Substitutions in a minibinder against MxaH

The target is the MxaH protein of an Advenella species: MVLLAAILSGCGEEPQEDPVLTAPTIVTQDDELTKDWLKREDNVDPAQWMAEKEAANDPAYDKEAATAEIRELLDRANENFVESARMIANRAVQLQNTLASKGINERARDIIVKLNSIKNPSIQSARFGALCQYYSTLREQGMSSDDALNTLSRHDASQMH

The starting design is a 74-residue minibinder: QESEEINEEFKFLFDYLSDEYEDEEKIEKRFRKLKKQGKLESFREYIEKYFSGEKGEELLFFIDKFLFKEDDDD

Backbone model:
Amino acid sequence: MVLLAAILSGCGEEPQEDPVLTAPTIVTQDDELTKDWLKREDNVDPAQWMAEKEAANDPAYDKEAATAEIRELLDRANENFVESARMIANRAVQLQNTLASKGINERARDIIVKLNSIKNPSIQSARFGALCQYYSTLREQGMSSDDALNTLSRHDASQMH
Amino acid sequence: QESEEINEEFKFLFDYLSDEYEDEEKIEKRFRKLKKQGKLESFREYIEKYFSGEKGEELLFFIDKFLFKEDDDD
Repeated sequence: MVLLAAILSGCGEEPQEDPVLTAPTIVTQDDELTKDWLKREDNVDPAQWMAEKEAANDPAYDKEAATAEIRELLDRANENFVESARMIANRAVQLQNTLASKGINERARDIIVKLNSIKNPSIQSARFGALCQYYSTLREQGMSSDDALNTLSRHDASQMH
Repeated sequence: QESEEINEEFKFLFDYLSDEYEDEEKIEKRFRKLKKQGKLESFREYIEKYFSGEKGEELLFFIDKFLFKEDDDD
């Protein structure tokens, strides 16, 4: 009898499993926001993750346009720094949170733009994370954003060590 | 050239901690020990100099997070 086709029906259960249990491209905002960072095994677009954080509860926020803009910023930064787009995003959000705890409000995407604009050849191949730490230190000392960026643009990276 | 004894210690510690990054409390305890020994900044510099890649960047991320928290606590 062709009940041997019933053995192939074991394959049919896979279409019946909840597809939402497979790694979705969009992670629920609450879980990832409480963890503060994207893991390697998180199947999440870093740009989308950052856009979700910016959207918060704003119903007028265009998440799709924001994601595209942030992805462009991450791609440009990844061309200049050794980190992956994921780790650049993680660092930018970490810096945003660190500054916010000190009363300094800057969006992670604006941090990426600012640090990627630095024209200092001695740090061109530097880590994005290292620039985040230098910038944070200068801002916490009371420097304005512009003064901190000017300092980083003129400094030899060895002097900030 | 760097001290081979310190480099061996830091290499072992990097390998150990990069496998434990999911246990943030354990990592922070080790960072606190390194800070008390005056070695945390040297360890951070060692990672920047000798380890590139996702594990190195992740561990640097956690070191910097720890350093920020320690500044807040005095």

All structures and outcomes here come from a structure prediction model, and real binding may differ.

1. The mutant with E54A and K55R is predicted to bind much more weakly than the starting design. In the binder's fourth helix, E54 forms a salt bridge with the target's R86 and a hydrogen bond with its S84, while both E54 and K55 lie against its R40. Alanine can make neither polar bond, a plausible reason why the model cannot place this mutant reliably.

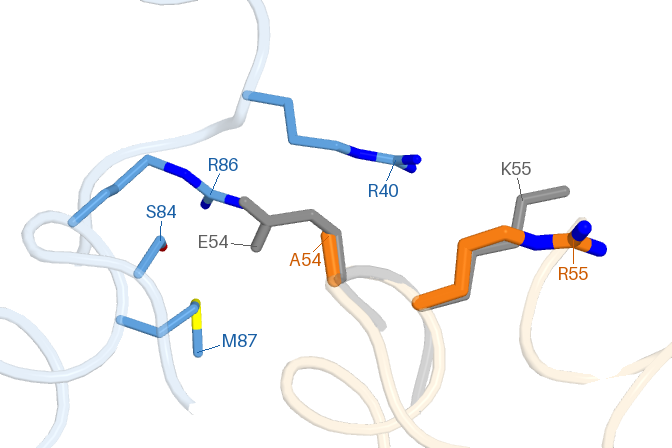
E54A and K55R overlaid on the earlier pose near target R40, S84 and R86, with old side chains gray, new ones orange and target residues blue. Throughout, dashed lines are the polar contacts of just the one model drawn; the text follows the consensus of the predictions, so the two can differ.

2. E58Q with F61S is computed to be highly unfavorable. In the same helix, E58 pairs with the target's R40 and R86, and F61 nestles among its W37, M87, N90, R91 and Q94. Glutamine removes the charge and serine most of the bulk, and either loss could explain why no dependable complex emerges.

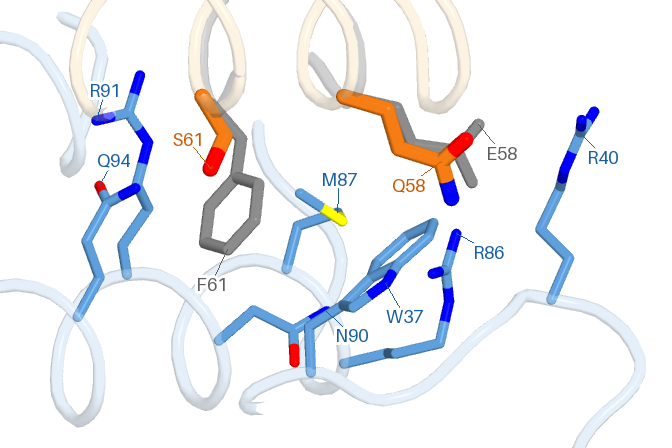
F61S and E58Q overlaid on the earlier pose, with target W37, R40, R86 and M87.

3. Combining S52N and E58H gives a far poorer predicted binder, with an uncertain placement. The binder's loop residue S52 only grazes the target's R127. Suspicion therefore falls on position 58, where a mostly neutral histidine is ill suited to holding two arginines.

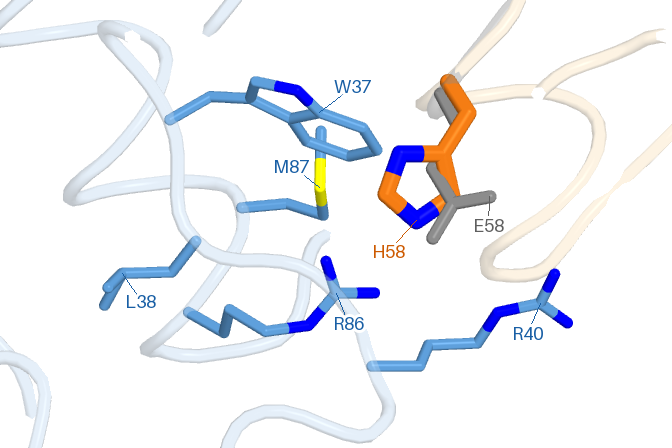
E58H overlaid on the earlier pose, with target W37, R40 and R86.

4. E2F and F51E together are predicted to improve binding. Binder position 2, in a loop near the N-terminus, has no lasting target contact before or after. Loop residue F51 has a backbone hydrogen bond to the target's R127 that E51 does not hold here, and the binder's L60 loses one to the target's R91. These contacts do not explain the gain. This mutant becomes the current lead, and both substitutions are carried forward.

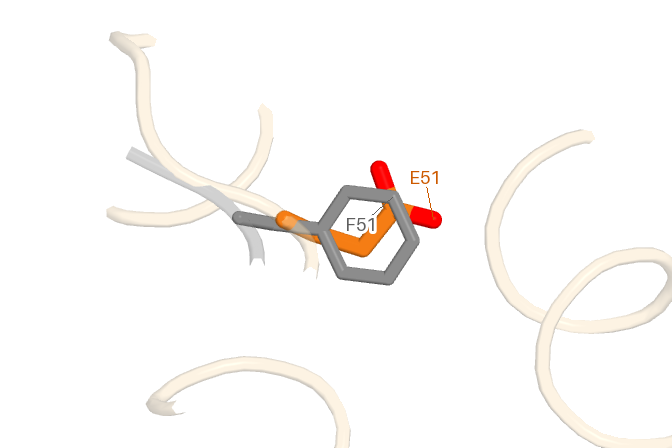
F51E, with no target residue close enough to be drawn.

5. E58Q paired with K65I is predicted to diminish binding sharply, leaving the docking in doubt. K65, on the binder's fourth helix, merely brushes the target's Q94. Glutamine at 58 keeps glutamate's shape but cannot form its salt bridges with the target's R40 and R86, so the missing charge is the likelier cause.

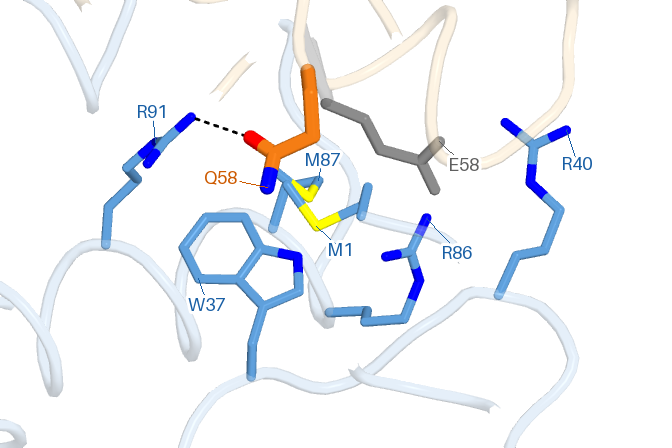
E58Q, with target W37, R40, R86 and M87.

6. With F61T and F68L, the binder is predicted to bind far more weakly. In the current lead, F68 sits further along the fourth helix, against the target's Q94, T98, Q133 and S136. Threonine probably underfills the site around the target's M87 that F61 occupies, and leucine reshapes the second patch. No reliable arrangement is found.

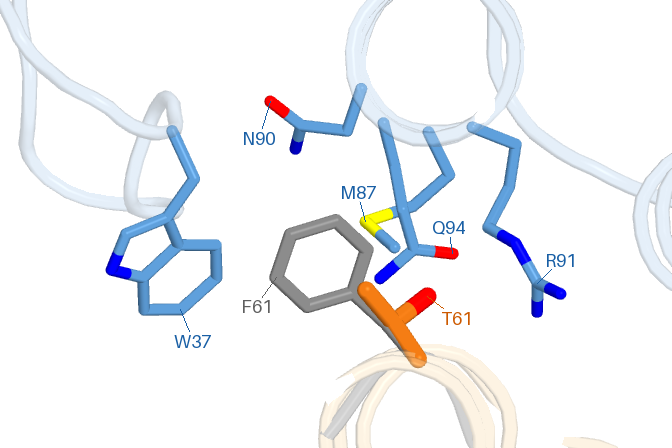
F61T overlaid on the earlier pose, with target W37, M87 and R91.

7. F61Q with F68S is computed to be strongly unfavorable. Both phenylalanines give way to polar residues, and the model no longer settles on a complex. Presumably the nonpolar surface they offer to the target's W37, M87 and T98 is hard to replace with hydrogen-bonding groups.

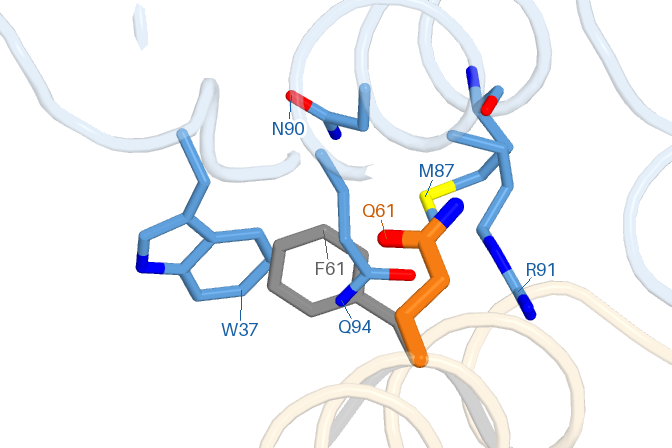
F61Q overlaid on the earlier pose, with target W37, M87 and Q94.

8. R44L and F68H are predicted to impair binding severely. Leucine in the binder's third helix removes a positive charge near the target's R91, which ought to ease repulsion, but makes no stable contact. H68 keeps only the target's T98 from the patch F68 covers. The binder's Y21 gains contact with the target's R40, yet binder E58, L60 and D64 lose their packing against target W37, R127 and R91, respectively. The interface seems to loosen well beyond the substituted sites.

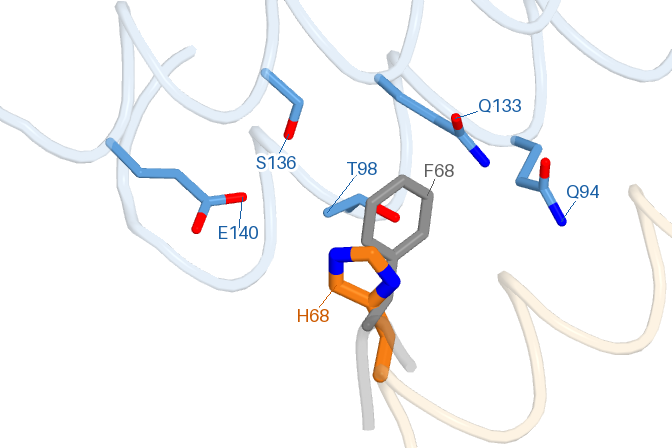
F68H, with target Q94, T98, Q133 and S136.

9. The mutant carrying E57R and F68H is a much poorer predicted binder, with no trustworthy docking. E57, on the binder's fourth helix, lies against the target's E83 and M87 and forms a salt bridge with its R127. Arginine might suit E83 but should repel R127. Histidine again replaces F68, so the charge reversal cannot take all the blame.

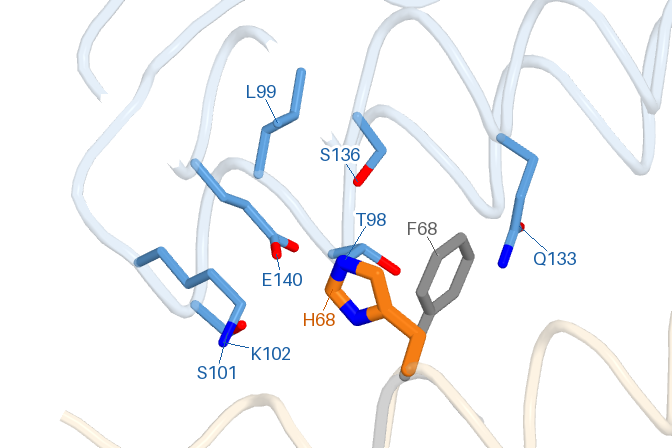
F68H overlaid on the earlier pose, with target T98, Q133 and S136.

10. R44D with E57Y is predicted to diminish binding greatly. Aspartate at 44 could in principle attract the target's R91, but tyrosine at 57 gives up the salt bridge to its R127 and adds a bulky ring. The placement is too uncertain to show whether any new pairing forms.

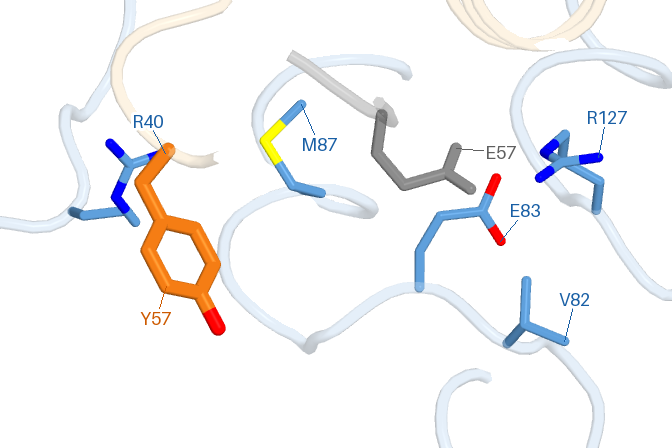
E57Y overlaid on the earlier pose, with target E83, M87 and R127.

11. E54S plus E58Q is computed to be very unfavorable. The two glutamates, one helical turn apart, share the target's R86, and E58 also holds its R40. The binder's position becomes unclear with both neutralized, suggesting that polarity alone is insufficient beside these arginines.

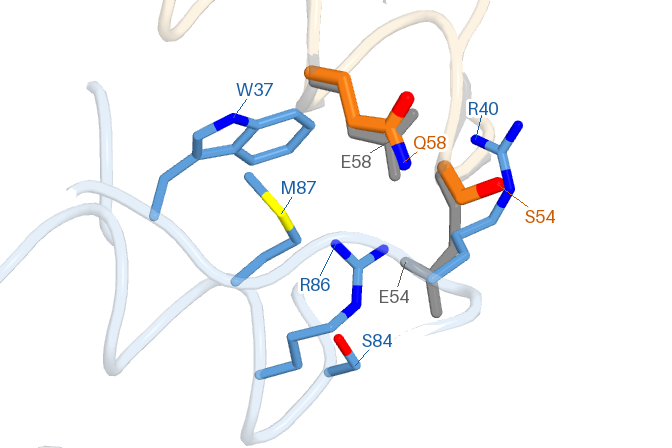
E58Q and E54S overlaid on the earlier pose, with target R40, S84 and R86.

12. A mutant with E58H and F61L is predicted to bind much more weakly, and no convincing complex forms. Leucine keeps position 61 hydrophobic beside the target's W37 and M87, whereas histidine forfeits the salt bridges to its R40 and R86. The latter looks like the more disruptive substitution.

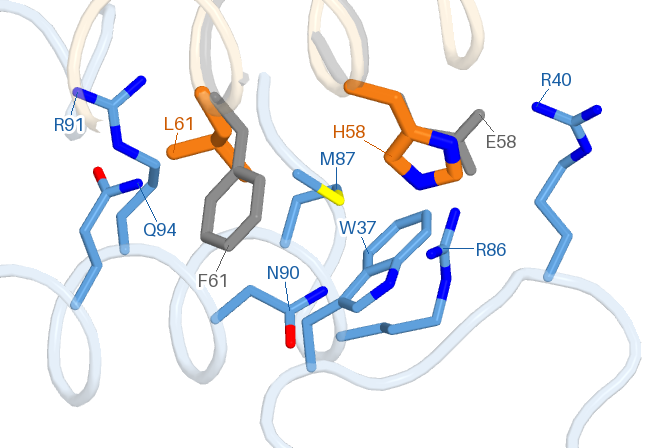
F61L and E58H overlaid on the earlier pose, with target W37, R40, R86 and M87.

13. E54N and F68D yield a far poorer predicted binder that the model cannot position with confidence. Asparagine lacks the charge that pairs E54 with the target's R86, and aspartate puts a small acid where F68 covers the target's T98 and its neighbors. Both may contribute.

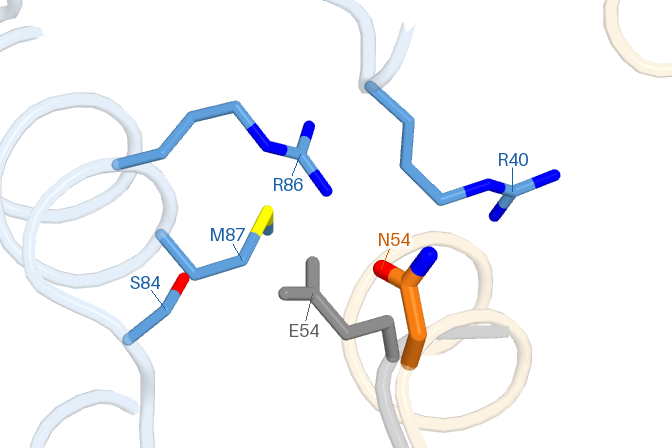
E54N overlaid on the earlier pose, with target R40, S84 and R86.

14. F61E with F62N is predicted to impair binding drastically. These adjacent phenylalanines both touch the target's W37. An acid and an amide would offer its indole ring little hydrophobic cover, which may be why no clear binding mode remains.

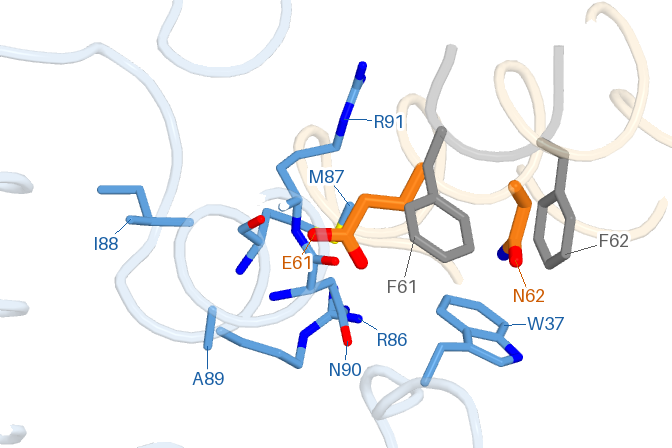
F61E and F62N overlaid on the earlier pose, with target W37, M87 and R91.

15. F61L with K65G leaves predicted binding essentially unchanged. L61 keeps the phenylalanine's contacts, including the backbone hydrogen bond to the target's Q94, and G65, like the lysine, only skims that residue. The binder's L60 regains its hydrogen bond to the target's R91, while binder F68 slips off Q94. Position 61 apparently needs no aromatic ring, which points to E58H as the problem in mutant 12. The current lead stays.

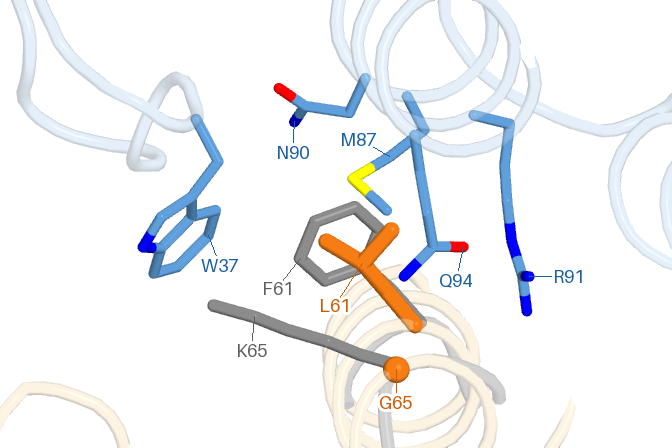
F61L and K65G, with target W37, M87, R91 and Q94.

16. E57M and F62Y are computed to be markedly unfavorable, with no well-defined complex. Methionine could rest against the target's M87 but cannot replace the salt bridge from E57 to its R127. Tyrosine adds a hydroxyl to the ring that meets the target's W37, and its share of the loss is unknown.

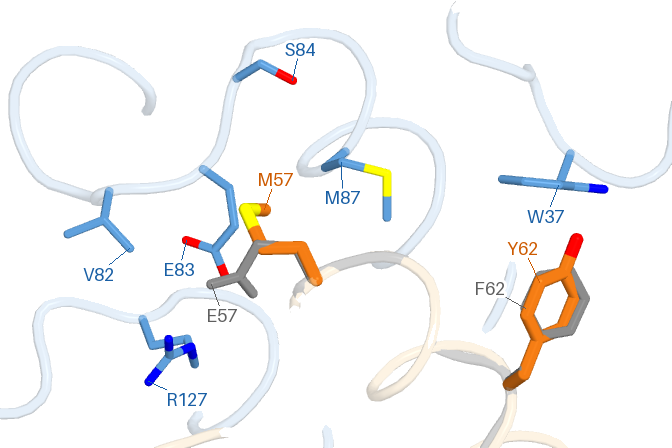
E57M and F62Y overlaid on the earlier pose, with target W37, M87 and R127.

17. The F61Y and L67I mutant is predicted to bind about as tightly as the current lead, which is retained. Y61 loses the target's M87 but keeps its W37, N90, R91 and Q94, so a large ring seems acceptable even with a hydroxyl. Further along the helix, I67 gives up leucine's faint contact with the target's Q133. The binder's F68 shifts from the target's Q94, Q133 and S136 toward its K102, with no evident net cost.

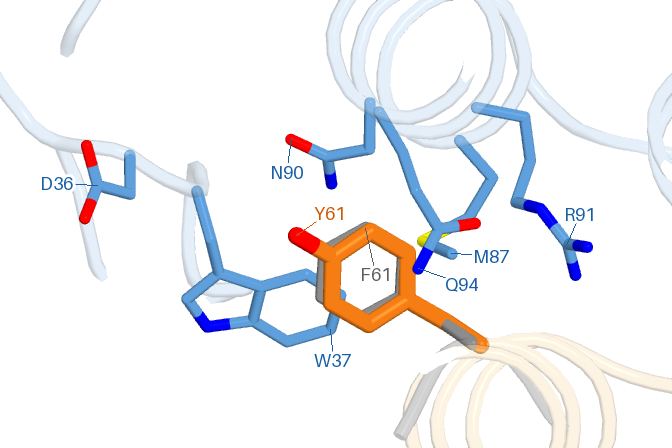
F61Y, with target W37, M87, N90, R91 and Q94.

18. E58D with F61S is predicted to bind far more weakly, and its docking is unresolved. Aspartate keeps the charge but may fall short of the target's R40 and R86. Serine probably leaves the site beside the target's W37 and M87 largely empty, so aspartate cannot be judged separately.

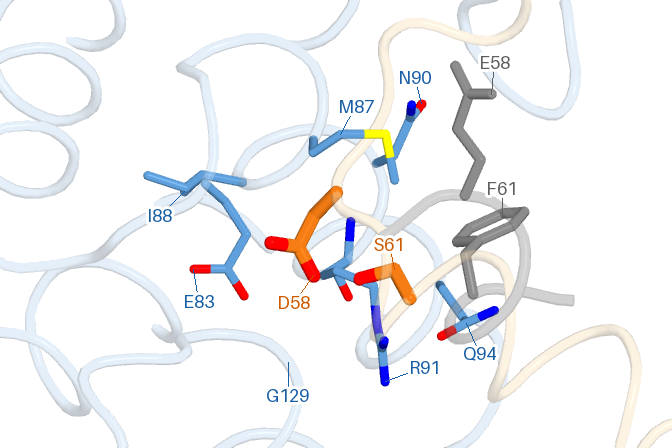
F61S and E58D overlaid on the earlier pose, with target M87, N90, R91 and Q94.

19. E57D together with F62L is predicted to boost binding. D57 keeps the salt bridge to the target's R127, though it no longer packs against that residue, and remains near the target's acidic E83. L62 still touches the target's W37. Elsewhere, the binder's Y21 gains packing and a hydrogen bond with the target's R40, and binder E24 hydrogen-bonds to W37. Binder E58 loses W37, and binder F68 loses the target's Q94 and Q133. The smaller side chains may let the binder settle differently, though neither can be credited alone. Both are kept.

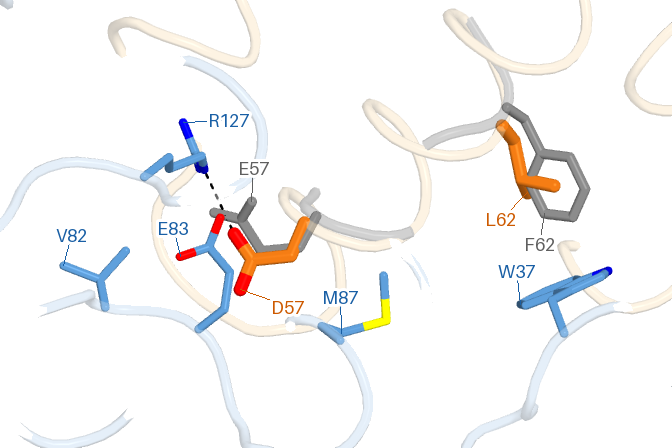
E57D and F62L, with target W37, E83, M87 and R127.

Mutant 19 is the best design overall. It carries E2F, F51E, E57D and F62L and is a much better predicted binder than the starting design, with a confidently modelled interface. Its sequence is: QFSEEINEEFKFLFDYLSDEYEDEEKIEKRFRKLKKQGKLESFREYIEKYESGEKGDELLFLIDKFLFKEDDDD

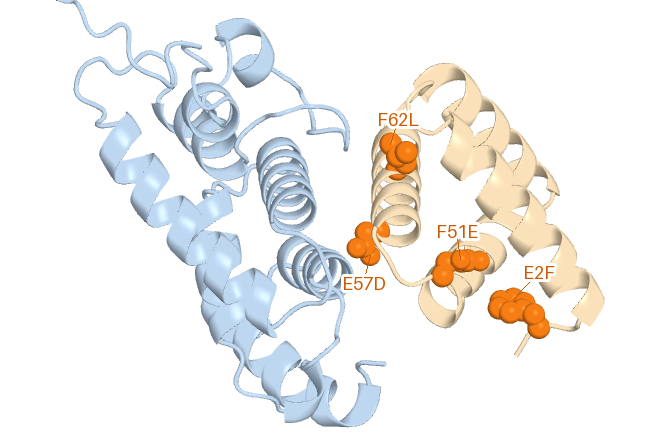
The whole final complex, with the target pale blue, the binder pale orange and side chains that differ from the start as orange spheres.

For this target, the predictions favor a helix that combines acidic and hydrophobic side chains. Glutamates at binder positions 54 and 58 meet the target's R86, with E58 also holding its R40. An acid at 57 pairs with the target's R127, and binder D64, never varied, pairs with its R91. Position 61 suits a sizable, largely hydrophobic residue against the target's W37 and the helix bearing its N90, R91 and Q94: phenylalanine, leucine and tyrosine all serve. Leucine or phenylalanine at 62 covers W37, with binder Y21 and E24 adding contacts around that target loop. Phenylalanine is the safest choice at 68, beside the target's T98, while binder positions 65 and 67 appear more forgiving.

The predictions argue against removing the negative charge at 54, 57 or 58, putting small or strongly polar residues at 61, or replacing F68. Because every mutant carries two substitutions, these preferences are inferred from recurring patterns.